Mutating a minibinder against a DUF4198 protein

The target is a DUF4198 domain-containing protein from Pseudomonadaceae.

Target sequence: MKPNLKWACLAFAICLPLSAEAHRIWMLPSSTVLSETDTWITVDAAVSNNLFYFDKVPLRLEGIGKPPQPGQAPGQGKASQPRQAAAQGKGPQPVAGGGRSPNKLQITAPDGSSVAPENGHVGHYRTTFDVHLTQKGTYKLAMLNNGSLLATWKENGQVRHWKGKREDLAAHVPSLASELKIGQGDSRLETFVTLGQPTETVLKPTNYGLELVPITHPNDLVAGESAEFYFLLDGKPATDLDVIIIPSGQRYRNEANELKFKTDAQGKFSVTWPSAGIYGLHADLTTPEGAVKPATERFASYSATLEVLTP

Starting binder sequence: DFDNSSDDIELTDEFFSALMRALEEQFDFDDDNVIVTILKSKKVGKRYLLVVDIDGDEEELEVYSDDD

The two are predicted to dock like this:
Amino acid sequence: MKPNLKWACLAFAICLPLSAEAHRIWMLPSSTVLSETDTWITVDAAVSNNLFYFDKVPLRLEGIGKPPQPGQAPGQGKASQPRQAAAQGKGPQPVAGGGRSPNKLQITAPDGSSVAPENGHVGHYRTTFDVHLTQKGTYKLAMLNNGSLLATWKENGQVRHWKGKREDLAAHVPSLASELKIGQGDSRLETFVTLGQPTETVLKPTNYGLELVPITHPNDLVAGESAEFYFLLDGKPATDLDVIIIPSGQRYRNEANELKFKTDAQGKFSVTWPSAGIYGLHADLTTPEGAVKPATERFASYSATLEVLTP
Amino acid sequence: DFDNSSDDIELTDEFFSALMRALEEQFDFDDDNVIVTILKSKKVGKRYLLVVDIDGDEEELEVYSDDD
């Protein structure tokens, strides 16, 4: 491609800060509140431009699906360009070299026990799986990506970037790299489902990373009512944190209709739900606190899928 | 001939954070251990317009260089 055409596109993109820059990861259960005594949910998991639509790539979860091609090199995922849905449909990461999926799926039952996903499949635009609900109470579905390292350095006059596990750092980042910066990524994505009466066992924080602690039960959210939450970073109040909540249906609107909040000194914020429907909640922060050497900076993020019911 | 734009990207903590956010928001890397190389850059106000190589494929990326 000729340079001037690329720069014309980039210059035009500068005038579009509302462009689809904010790719969102999410898990969406088929239902969040159920009254049967032994039932199932199906969960969709994806990365998308339009929250809760299947418009980009499946979300990769350890143990779900097969690698689409044996022996893929670490770079195969990059052939999946940001706007190339076909490349993103390659499915789970192959096992070769740095081919591990960093995204751990944890499903916690009301009694605190682990639940395995069933019938998992990686499609072109989404990952899907089932969860068998055999206990009354609230389940938590969590995707975790903790402790990955991210590095940027200069090499031969060019800026380079790498992401991977701690044990892989030395093999991919030169030990004498100039202007080396190393960060640590810690992310959590959650959603909640209740069979019968809501319970609170799974709402207890793990005290690692950025975590939402619901004061109002996350499966008891109602349009026109207020809900209260607080955020913790490693078990301590996450103060002055920006929180964004986006209602679904963005694809049919000119605006995302973001609800924006800032946590107080106790990490608390409050939201009054304008309408029933599915919402995405997101917060992130950058801090040196909790970075484990060689990282000197930490990127902590939290996302949740929440359903708001009609009165 | 994009020599001026690839010169002198200062790897400040702010640029590091902004690059990480941009890469996470615009790309879904299926694999760890992929090397991204910035081939060209052009600063426009508080933004960098980048051409990056991701395992042999050129991509465009916008990064805020922000002083906050």
């Amino acid at each position: 491609m000729k340079p001037n055409l690329k720069w014309a596109c980039l210059a035009f993109a500068i005038c579009l800060p509302l462009s689809a820059e904010a790719h969102r990861i999410w898990m969406l259960p088929s239902s969040t509140v159920l009254s049967e005594t032994d039932t199932w949910i199906t969960v969709d998991a994806a990365v998308s431009n339009n929250l809760f639509y299947f418009d980009k790539v499946p979300l990769r979860l350890e143990g779900i699906g097969k690698p689409p091609q044996p022996g893929q090199a670490p770079g195969q995922g990059k052939a999946s360009q940001p706007r190339q849905a076909a490349a993103q449909g390659k499915g789970p990461q192959p096992v070769a070299g740095g081919g591990r999926s960093p995204n751990k799926l944890q499903i916690t039952a009301p009694d605190g026990s682990s639940v395995a996903p069933e019938n998992g499949h990686v499609g072109h635009y989404r990952t899907t799986f089932d969860v068998h609900l055999t206990q009354k109470g609230t389940y938590k579905l969590a995707m975790l990506n903790n402790g990955s390292l991210l590095a940027t350095w200069k090499e031969n006059g060019q800026v380079r970037h790498w992401k991977g596990k701690r044990e892989d750092l030395a093999a991919h980042v030169p030990s004498l790299a100039s202007e080396l910066k190393i960060g640590q990524g810690d992310s959590r994505l959650e959603t909640f489902v209740t069979l019968g009466q809501p319970t609170e066992t799974v709402l207890k924080p793990t005290n690692y990373g950025l975590e939402l602690v619901p004061i109002t039960h996350p499966n008891d959210l109602v349009a026109g009512e207020s809900a209260e939450f607080y955020f913790l970073l490693d078990g301590k109040p996450a103060t002055d944190l920006d929180v964004i909540i986006i209602p679904s249906g963005q694809r049919y609107r000119n605006e995302a209709n973001e609800l924006k909040f800032k946590t107080d000194a106790q990490g608390k914020f409050s939201v009054t739900w304008p309408s029933a429907g599915i919402y995405g909640l997101h917060a992130d922060l950058t801090t040196p606190e909790g970075a484990v050497k060689p990282a000197t900076e930490r990127f902590a993020s939290y996302s949740a899928t929440l359903e708001v019911l009609t009165p | 001939d994009f020599d001026n734009s690839s010169d002198d990207i200062e790897l400040t903590d702010e640029f590091f954070s902004a690059l990480m956010r941009a890469l996470e928001e615009q790309f879904d890397f299926d694999d760890d251990n992929v090397i991204v190389t910035i081939l060209k850059s052009k600063k426009v106000g508080k933004r960098y317009l980048l051409v990056v190589d991701i395992d042999g494929d050129e991509e465009e990326l916008e990064v805020y260089s922000d002083d906050d």

All structures and outcomes here come from computer prediction, and none has been tested by experiment.

What happens when the starting binder, our first reference, takes Leu11Arg and Phe16Gln? Loop residue Leu11 lies against the target's Thr152, Trp153, Lys154, Val159 and Glu179, while helical Phe16 covers the target's Leu150, Lys181 to Gly183, and Phe299. The pair comes out behind in the prediction. Arg11 forms a salt bridge with Glu179 but sits near the like-charged Lys154, and Gln16 only grazes the surface. Polar side chains probably replace this hydrophobic packing poorly.

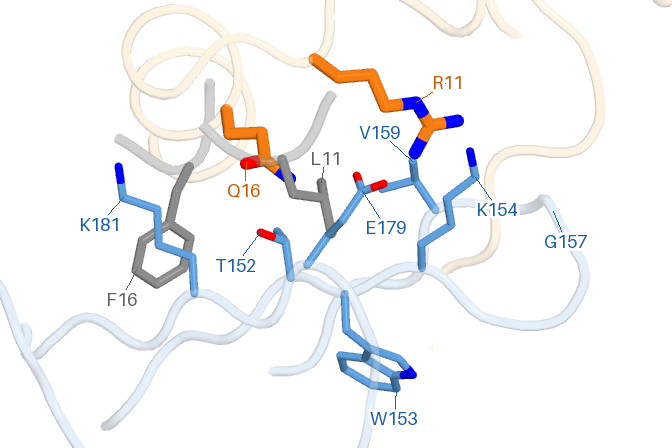
Leu11Arg and Phe16Gln near the target's Thr152, Lys154, Glu179 and Lys181, with old side chains gray, new ones orange and target residues blue. The close-ups each come from a single predicted structure, whose polar contacts are dashed; the text follows the consensus of the predictions, so the two can differ.

How about Ile38Val and Lys40Gln, in the binder's first strand? Ile38 pairs its backbone with the target's Val159 and rests against it, whereas Lys40 has no lasting contact. In the prediction this design comes out ahead, and it becomes the reference. Val38 keeps the same interactions and Gln40 adds none. The binder shifts, but the contacts do not explain the gain.

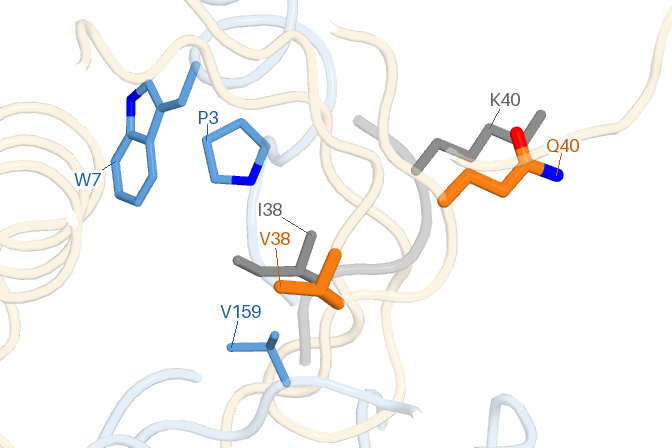
Ile38Val and Lys40Gln, with the target's Pro3, Trp7 and Val159.

Is there room for Thr12Trp, together with Glu60Gln? In the binder's loop, Thr12 brushes the target's Lys181; Glu60 is off the interface. The prediction puts this trial far behind. Trp12 settles on the target's Thr152, Trp153, Lys154 and Val159, while the binder's Leu11 loses Thr152 and Trp153, and its Ile9 loses a backbone hydrogen bond. Gln60 stays clear. The large ring seems to displace its neighbors from a patch they already fill.

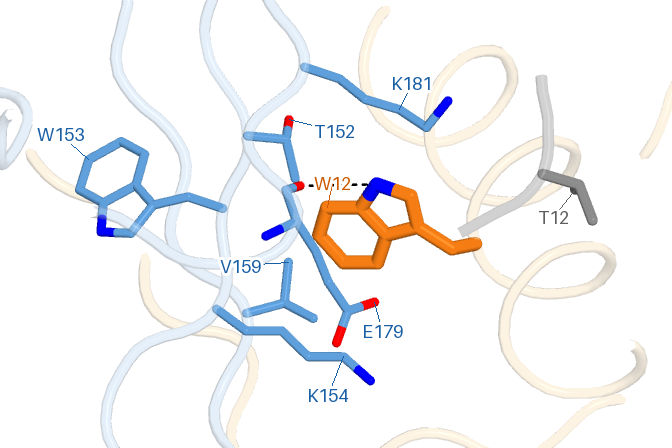
Thr12Trp beside the target's Thr152, Trp153, Lys154 and Val159.

What do Leu23Ile, Gln26Ile, Asp31Glu and Leu39Phe do together? The binder's Leu23 leans on the target's His161, and Gln26, Asp31 and Leu39 lightly touch the target's His23, Lys163 and Gln158, respectively. They come out behind. Ile23 keeps His161, Ile26 has no steady partner, Glu31 gains a backbone hydrogen bond to Lys163, and Phe39 meets Gln158. The binder's Phe16 slips off the target's Leu150 and Ala151, which may outweigh those gains.

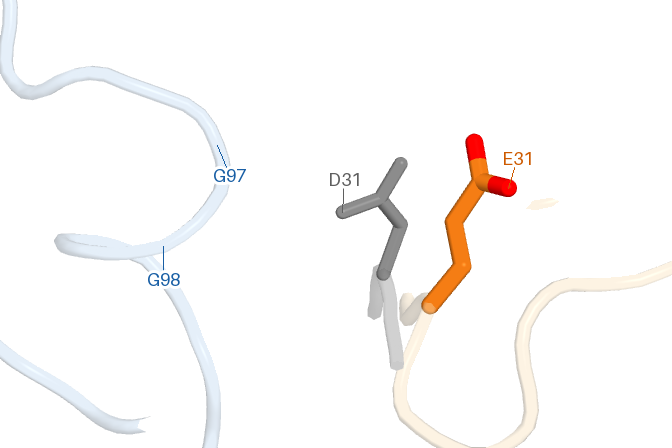
Asp31Glu near the target's Gly97 and Gly98.

Where do Asp7Ala, Ser17Ala, Glu24Tyr and Asp32Asn take the binder? Asp7 has no steady contact, Ser17 touches the target's Phe299, Glu24 skims its Leu150 and Lys163, and Asp32 makes a salt bridge with that lysine. This set comes out ahead in the prediction and is carried forward as the reference. Tyr24 lies across the target's Leu150, His161 and Lys163 and hydrogen-bonds to His161. Ala7 makes backbone hydrogen bonds with the target's Lys154 and Gly157, Asn32 hydrogen-bonds to Lys163, and Ala17 touches Phe299 only lightly. The aromatic ring and the better-anchored loop are plausible contributors, though neither is tested alone.

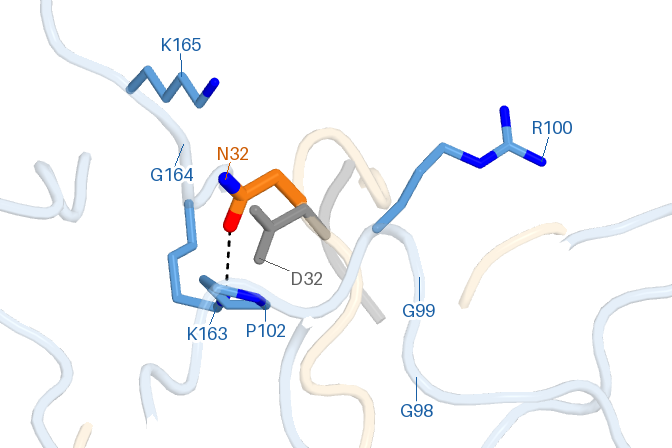
Asp32Asn near the target's Lys163, Gly164 and Lys165.

What if Tyr24Glu and Asn32Asp restore the earlier residues, alongside Ser5Val and Phe29Ile? The binder's Tyr24 and Asn32 hold the contacts just described, while Ser5 grazes the target's Gly157 and Phe29 its Ala79 and Lys163. The result falls behind in the prediction. Glu24 merely brushes the target's His23, Asp32 lacks the hydrogen bond to Lys163, and Val5 and Ile29 offer little. This fits a useful role for Tyr24 or Asn32 without separating them.

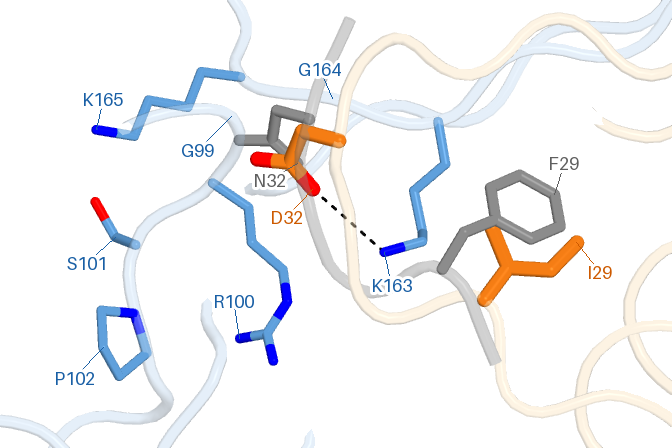
Asn32Asp and Phe29Ile, with the target's Arg100, Lys163 and Gly164.

How does the binder take Arg21Lys with Asp31Tyr? From the helix, Arg21 forms a salt bridge with the target's Asp284; loop residue Asp31 just reaches the target's Gln76 and Lys163. The reference stays ahead of this pair. Lys21 preserves the bridge and Tyr31 makes only glancing contacts. The binder's Tyr24 no longer stacks against the target's His161, a possible cost of the shifted pose.

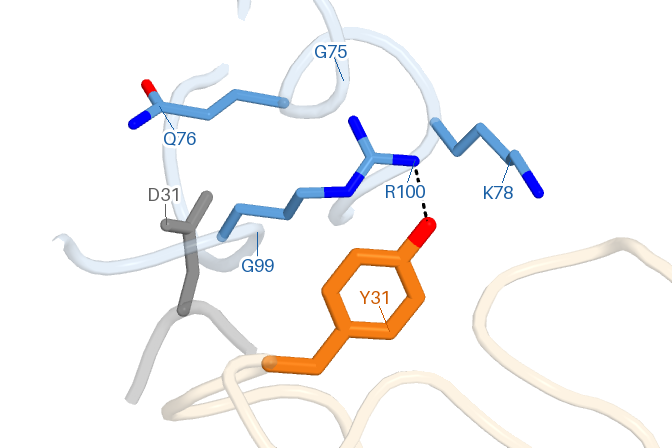
Asp31Tyr near the target's Gly75, Gln76, Gly99 and Arg100.

What becomes of the binder with Ile9Phe and Asn33Ala, both in loops? Ile9 rests on the target's Val159 and makes a backbone hydrogen bond to its Lys154. Asn33 hydrogen-bonds to the target's Trp162, pairs with the backbone of Lys163 and touches His172. This design comes out far behind, and the prediction cannot place it reliably, so there are no new contacts to read. Alanine cannot make a side-chain hydrogen bond, and phenylalanine may fit poorly, but either could be responsible.

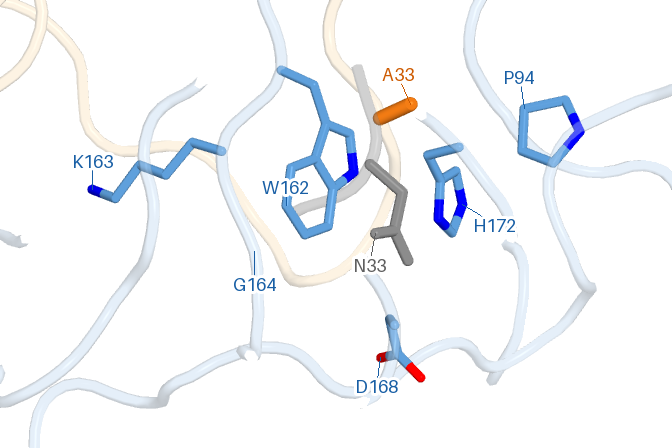
Asn33Ala, with the target's Trp162, Lys163, Asp168 and His172.

Does Met20Tyr, paired with Glu62Asp, suit the interface? Met20 extends from the binder's helix to the target's Leu150, His161 and Phe299, and Glu62 has no regular partner. The prediction places the pair behind. Tyr20 keeps Leu150 and Phe299 but misses His161, as does the binder's Val36, while Asp62 remains uninvolved. A flexible methionine may fill this space better than a rigid ring.

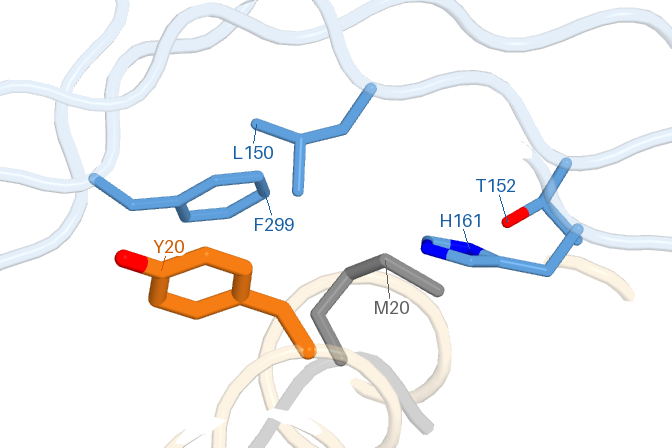
Met20Tyr among the target's Leu150, Thr152, His161 and Phe299.

What about Leu11Pro, Tyr24His, Glu25Asn and Leu49Lys? The binder's Leu11 covers the patch around the target's Trp153, Tyr24 sits against the target's His161, and Glu25 makes backbone hydrogen bonds with the target's His23; Leu49 has no steady contact. Together they come out far behind. Pro11 hardly reaches the target, His24 moves to the target's Leu150, Gly185 and Phe299, Asn25 bonds to its Asp284, and Lys49 stays away. The binder's Ala7 also loses its backbone bonds, suggesting that several anchors give way together.

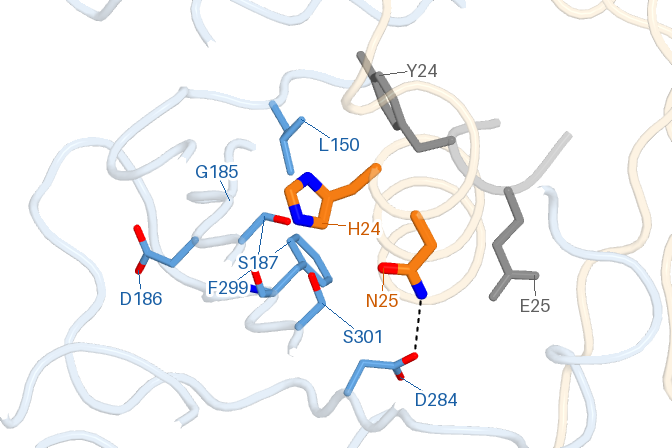
Tyr24His and Glu25Asn near the target's Leu150, Gly185, Asp284 and Phe299.

How do Ala7Trp, Leu11Tyr, Asp13Gln and Tyr24Gly fare? Ala7 and Leu11 hold the binder's loop beside the target's Lys154, Asp13 forms a salt bridge with the target's Lys181, and Tyr24 covers its Leu150 and His161. In the prediction they land far behind. Trp7 touches the target's Ile14 instead, Tyr11 retains only Lys154 and Val159, Gln13 cannot form the bridge, and Gly24 has no side chain to bury. Any of these losses could matter.

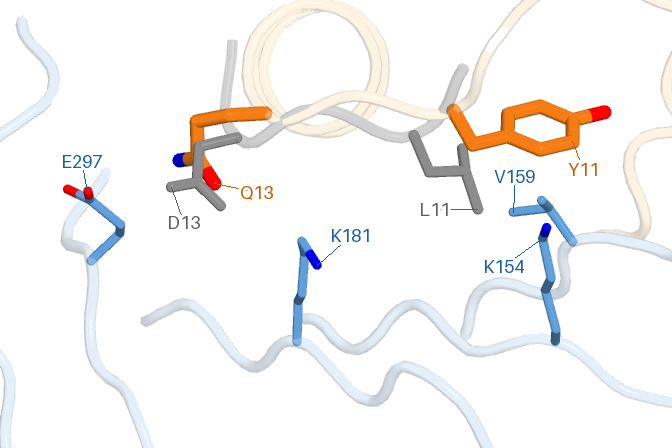
Leu11Tyr and Asp13Gln near the target's Lys154, Val159, Lys181 and Glu297, with the old binder overlaid on the new pose.

And if Met20Tyr is combined with Asp30Ser? The binder's Met20 spans the target's Leu150, His161 and Phe299, and loop residue Asp30 has a backbone hydrogen bond to the target's Lys163. This combination comes out behind. Ser30 bonds to the target's Arg60 instead. Tyr20 again misses His161, and the binder's Tyr24 and Val36 lose their packing there too. The repeat with a different partner strengthens the suspicion that tyrosine fits position 20 poorly.

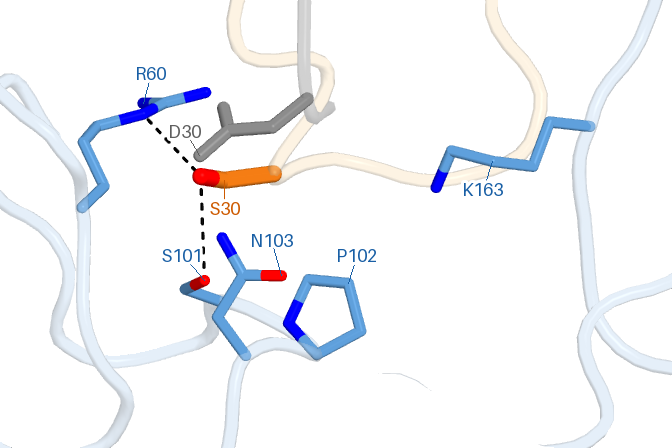
Asp30Ser near the target's Arg60, Pro102 and Lys163.

What follows from Glu25His and Val38Leu? Glu25, in the binder's helix, touches the target's Ala22 and bonds through the backbone to its His23, while Val38 pairs with the target's Val159. The prediction leaves this design far behind. Leu38 keeps the strand pairing, but His25 has only faint contacts. The binder's Tyr24 leaves the target's His161 and its Phe16 leaves the target's Phe299, so the trouble probably lies in a repositioned helix.

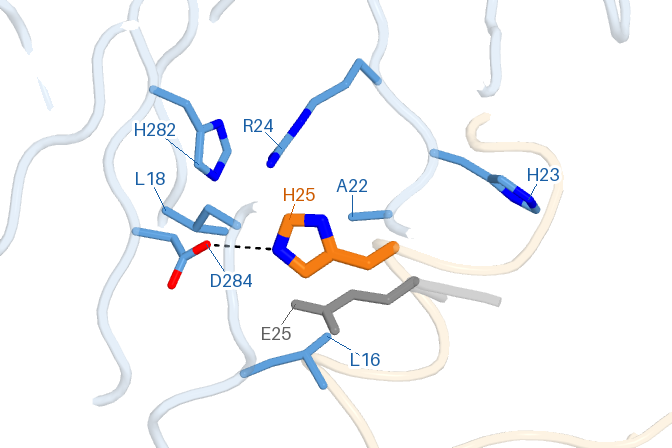
Glu25His near the target's Ala22, His23, His282 and Asp284.

What is the effect of Ile9Val with Arg47Tyr? The binder's Ile9 touches the target's Val159 and makes a backbone hydrogen bond to its Lys154; Arg47, in the second strand, has no lasting contact. The pair comes out behind the reference. Val9 keeps the hydrogen bond but loses Val159, and Tyr47 only brushes the target's Leu10. Valine, one carbon smaller, may be too short here.

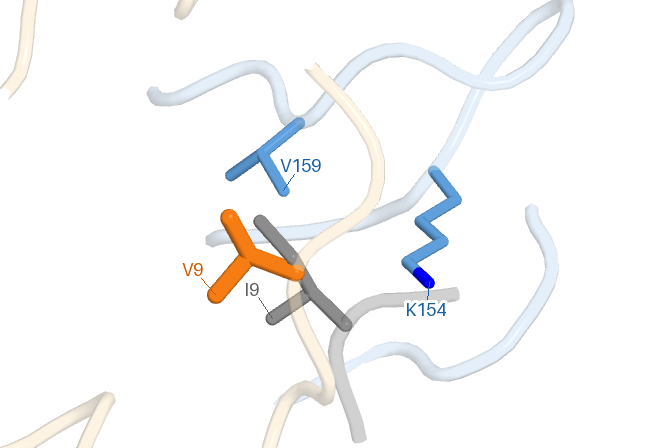
Ile9Val beside the target's Lys154 and Val159.

Where do Arg21His, Asp30Asn, Asp55Ser and Glu62Gln leave the binder? Arg21 bridges to the target's Asp284 and Asp30 bonds to its Lys163, while Asp55 and Glu62 lie away from the interface. Far behind, according to the prediction. His21, shorter and mostly uncharged, loses the salt bridge, and Asn30 turns to the target's Pro58 and Arg60. Ser55 and Gln62 add little. The binder's Tyr24 also lets go of the target's His161, which likely compounds the loss.

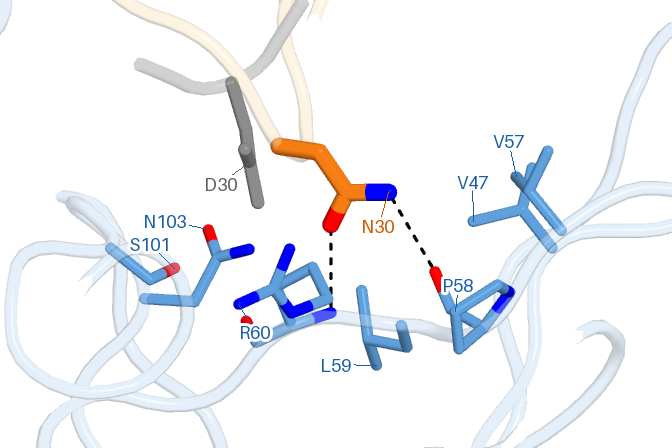
Asp30Asn near the target's Val57, Pro58 and Arg60.

What happens with Leu11Tyr when its partner is Asp13Glu? The binder's Leu11 fills the patch running from the target's Thr152 to Val159, and Asp13 pairs with the target's Lys181 near its like-charged Glu297. This trial also comes out far behind. Glu13 keeps both charge interactions, but Tyr11 holds only Thr152, and the binder's Ala7 and Ile9 lose backbone hydrogen bonds. Tyrosine is the likelier cause: like arginine and proline, it covers less of the patch than leucine.

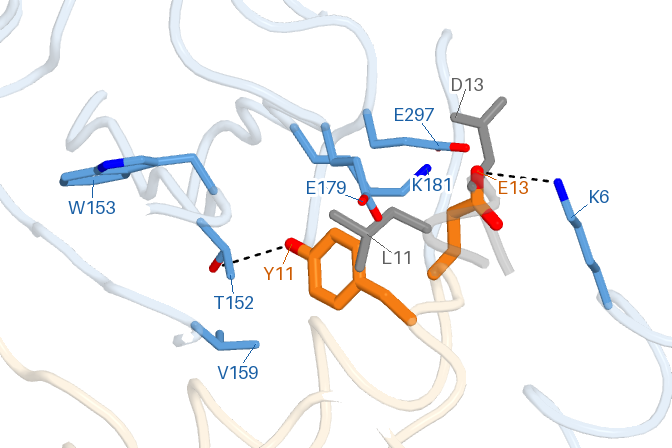
Leu11Tyr and Asp13Glu near the target's Thr152, Trp153, Val159 and Lys181.

How does the binder respond to Glu25Pro, Arg47Asp, Asp55Gly and Glu62Asp? Of the old residues, only Glu25 has steady contacts, with the target's Ala22 and His23. The set comes out far behind in the prediction. Pro25 touches His23 without the backbone hydrogen bonds, and the other new residues stay off the target. Proline lacks a backbone NH and may distort the helix, but asparagine and histidine lose these bonds too, so the loss of glutamate itself may matter.

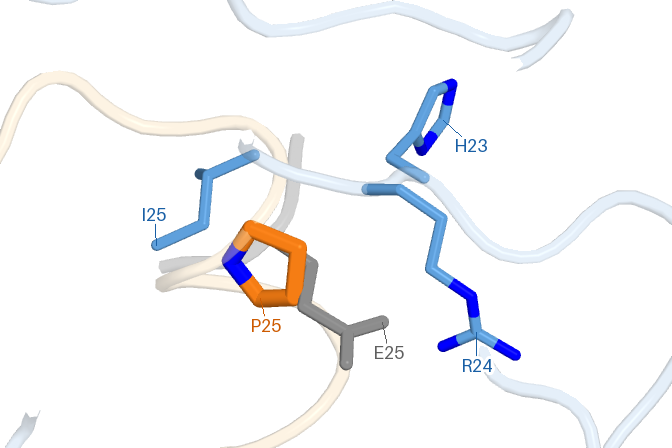
Glu25Pro near the target's His23, Arg24 and Ile25, with the old binder overlaid on the new pose.

The best design overall is therefore the reference from the fifth trial, carrying Asp7Ala, Ser17Ala, Glu24Tyr, Asp32Asn, Ile38Val and Lys40Gln. It comes out far ahead of the starting binder, with a confidently predicted interface.

Final binder sequence: DFDNSSADIELTDEFFAALMRALYEQFDFDDNNVIVTVLQSKKVGKRYLLVVDIDGDEEELEVYSDDD

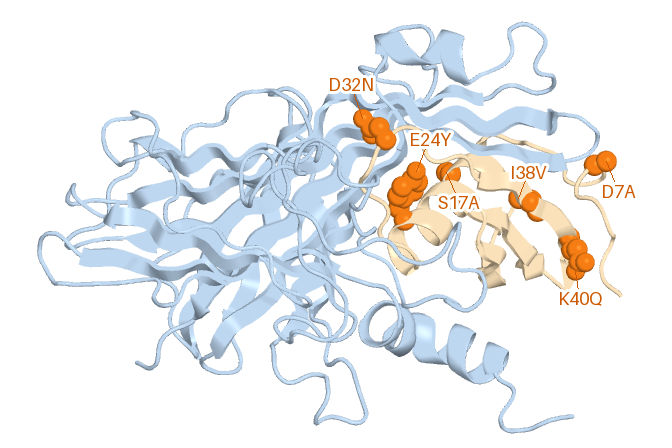
The final complex, with the target pale blue, the binder pale orange and side chains that differ from the start as orange spheres.

So what does this target want? Because mutations always came in groups, individual preferences are inferences. The predictions favor backbone pairing along the target's Gly157 to Lys163, supplied by the binder's Ser6, Ala7, Asn33, Val36 and Val38. They favor aliphatic side chains near the target's Val159, with isoleucine at binder position 9 and leucine at 11. On the binder's helix, they favor hydrophobic Phe16, flexible Met20 and aromatic Tyr24 over the surface formed by the target's Leu150, His161 and Phe299.

Around this core, the predictions favor an acid at binder position 13 for the target's Lys181, arginine at 21 for its Asp284, glutamate at 25 beside its His23, and asparagines at 32 and 33 for its Lys163 and Trp162. They disfavor arginine, proline or tyrosine at 11, tryptophan at 12, glutamine at 16 and tyrosine at 20, and more generally any new contact gained by pulling the binder's loop off the target's Lys154 or its helix off the target's His161.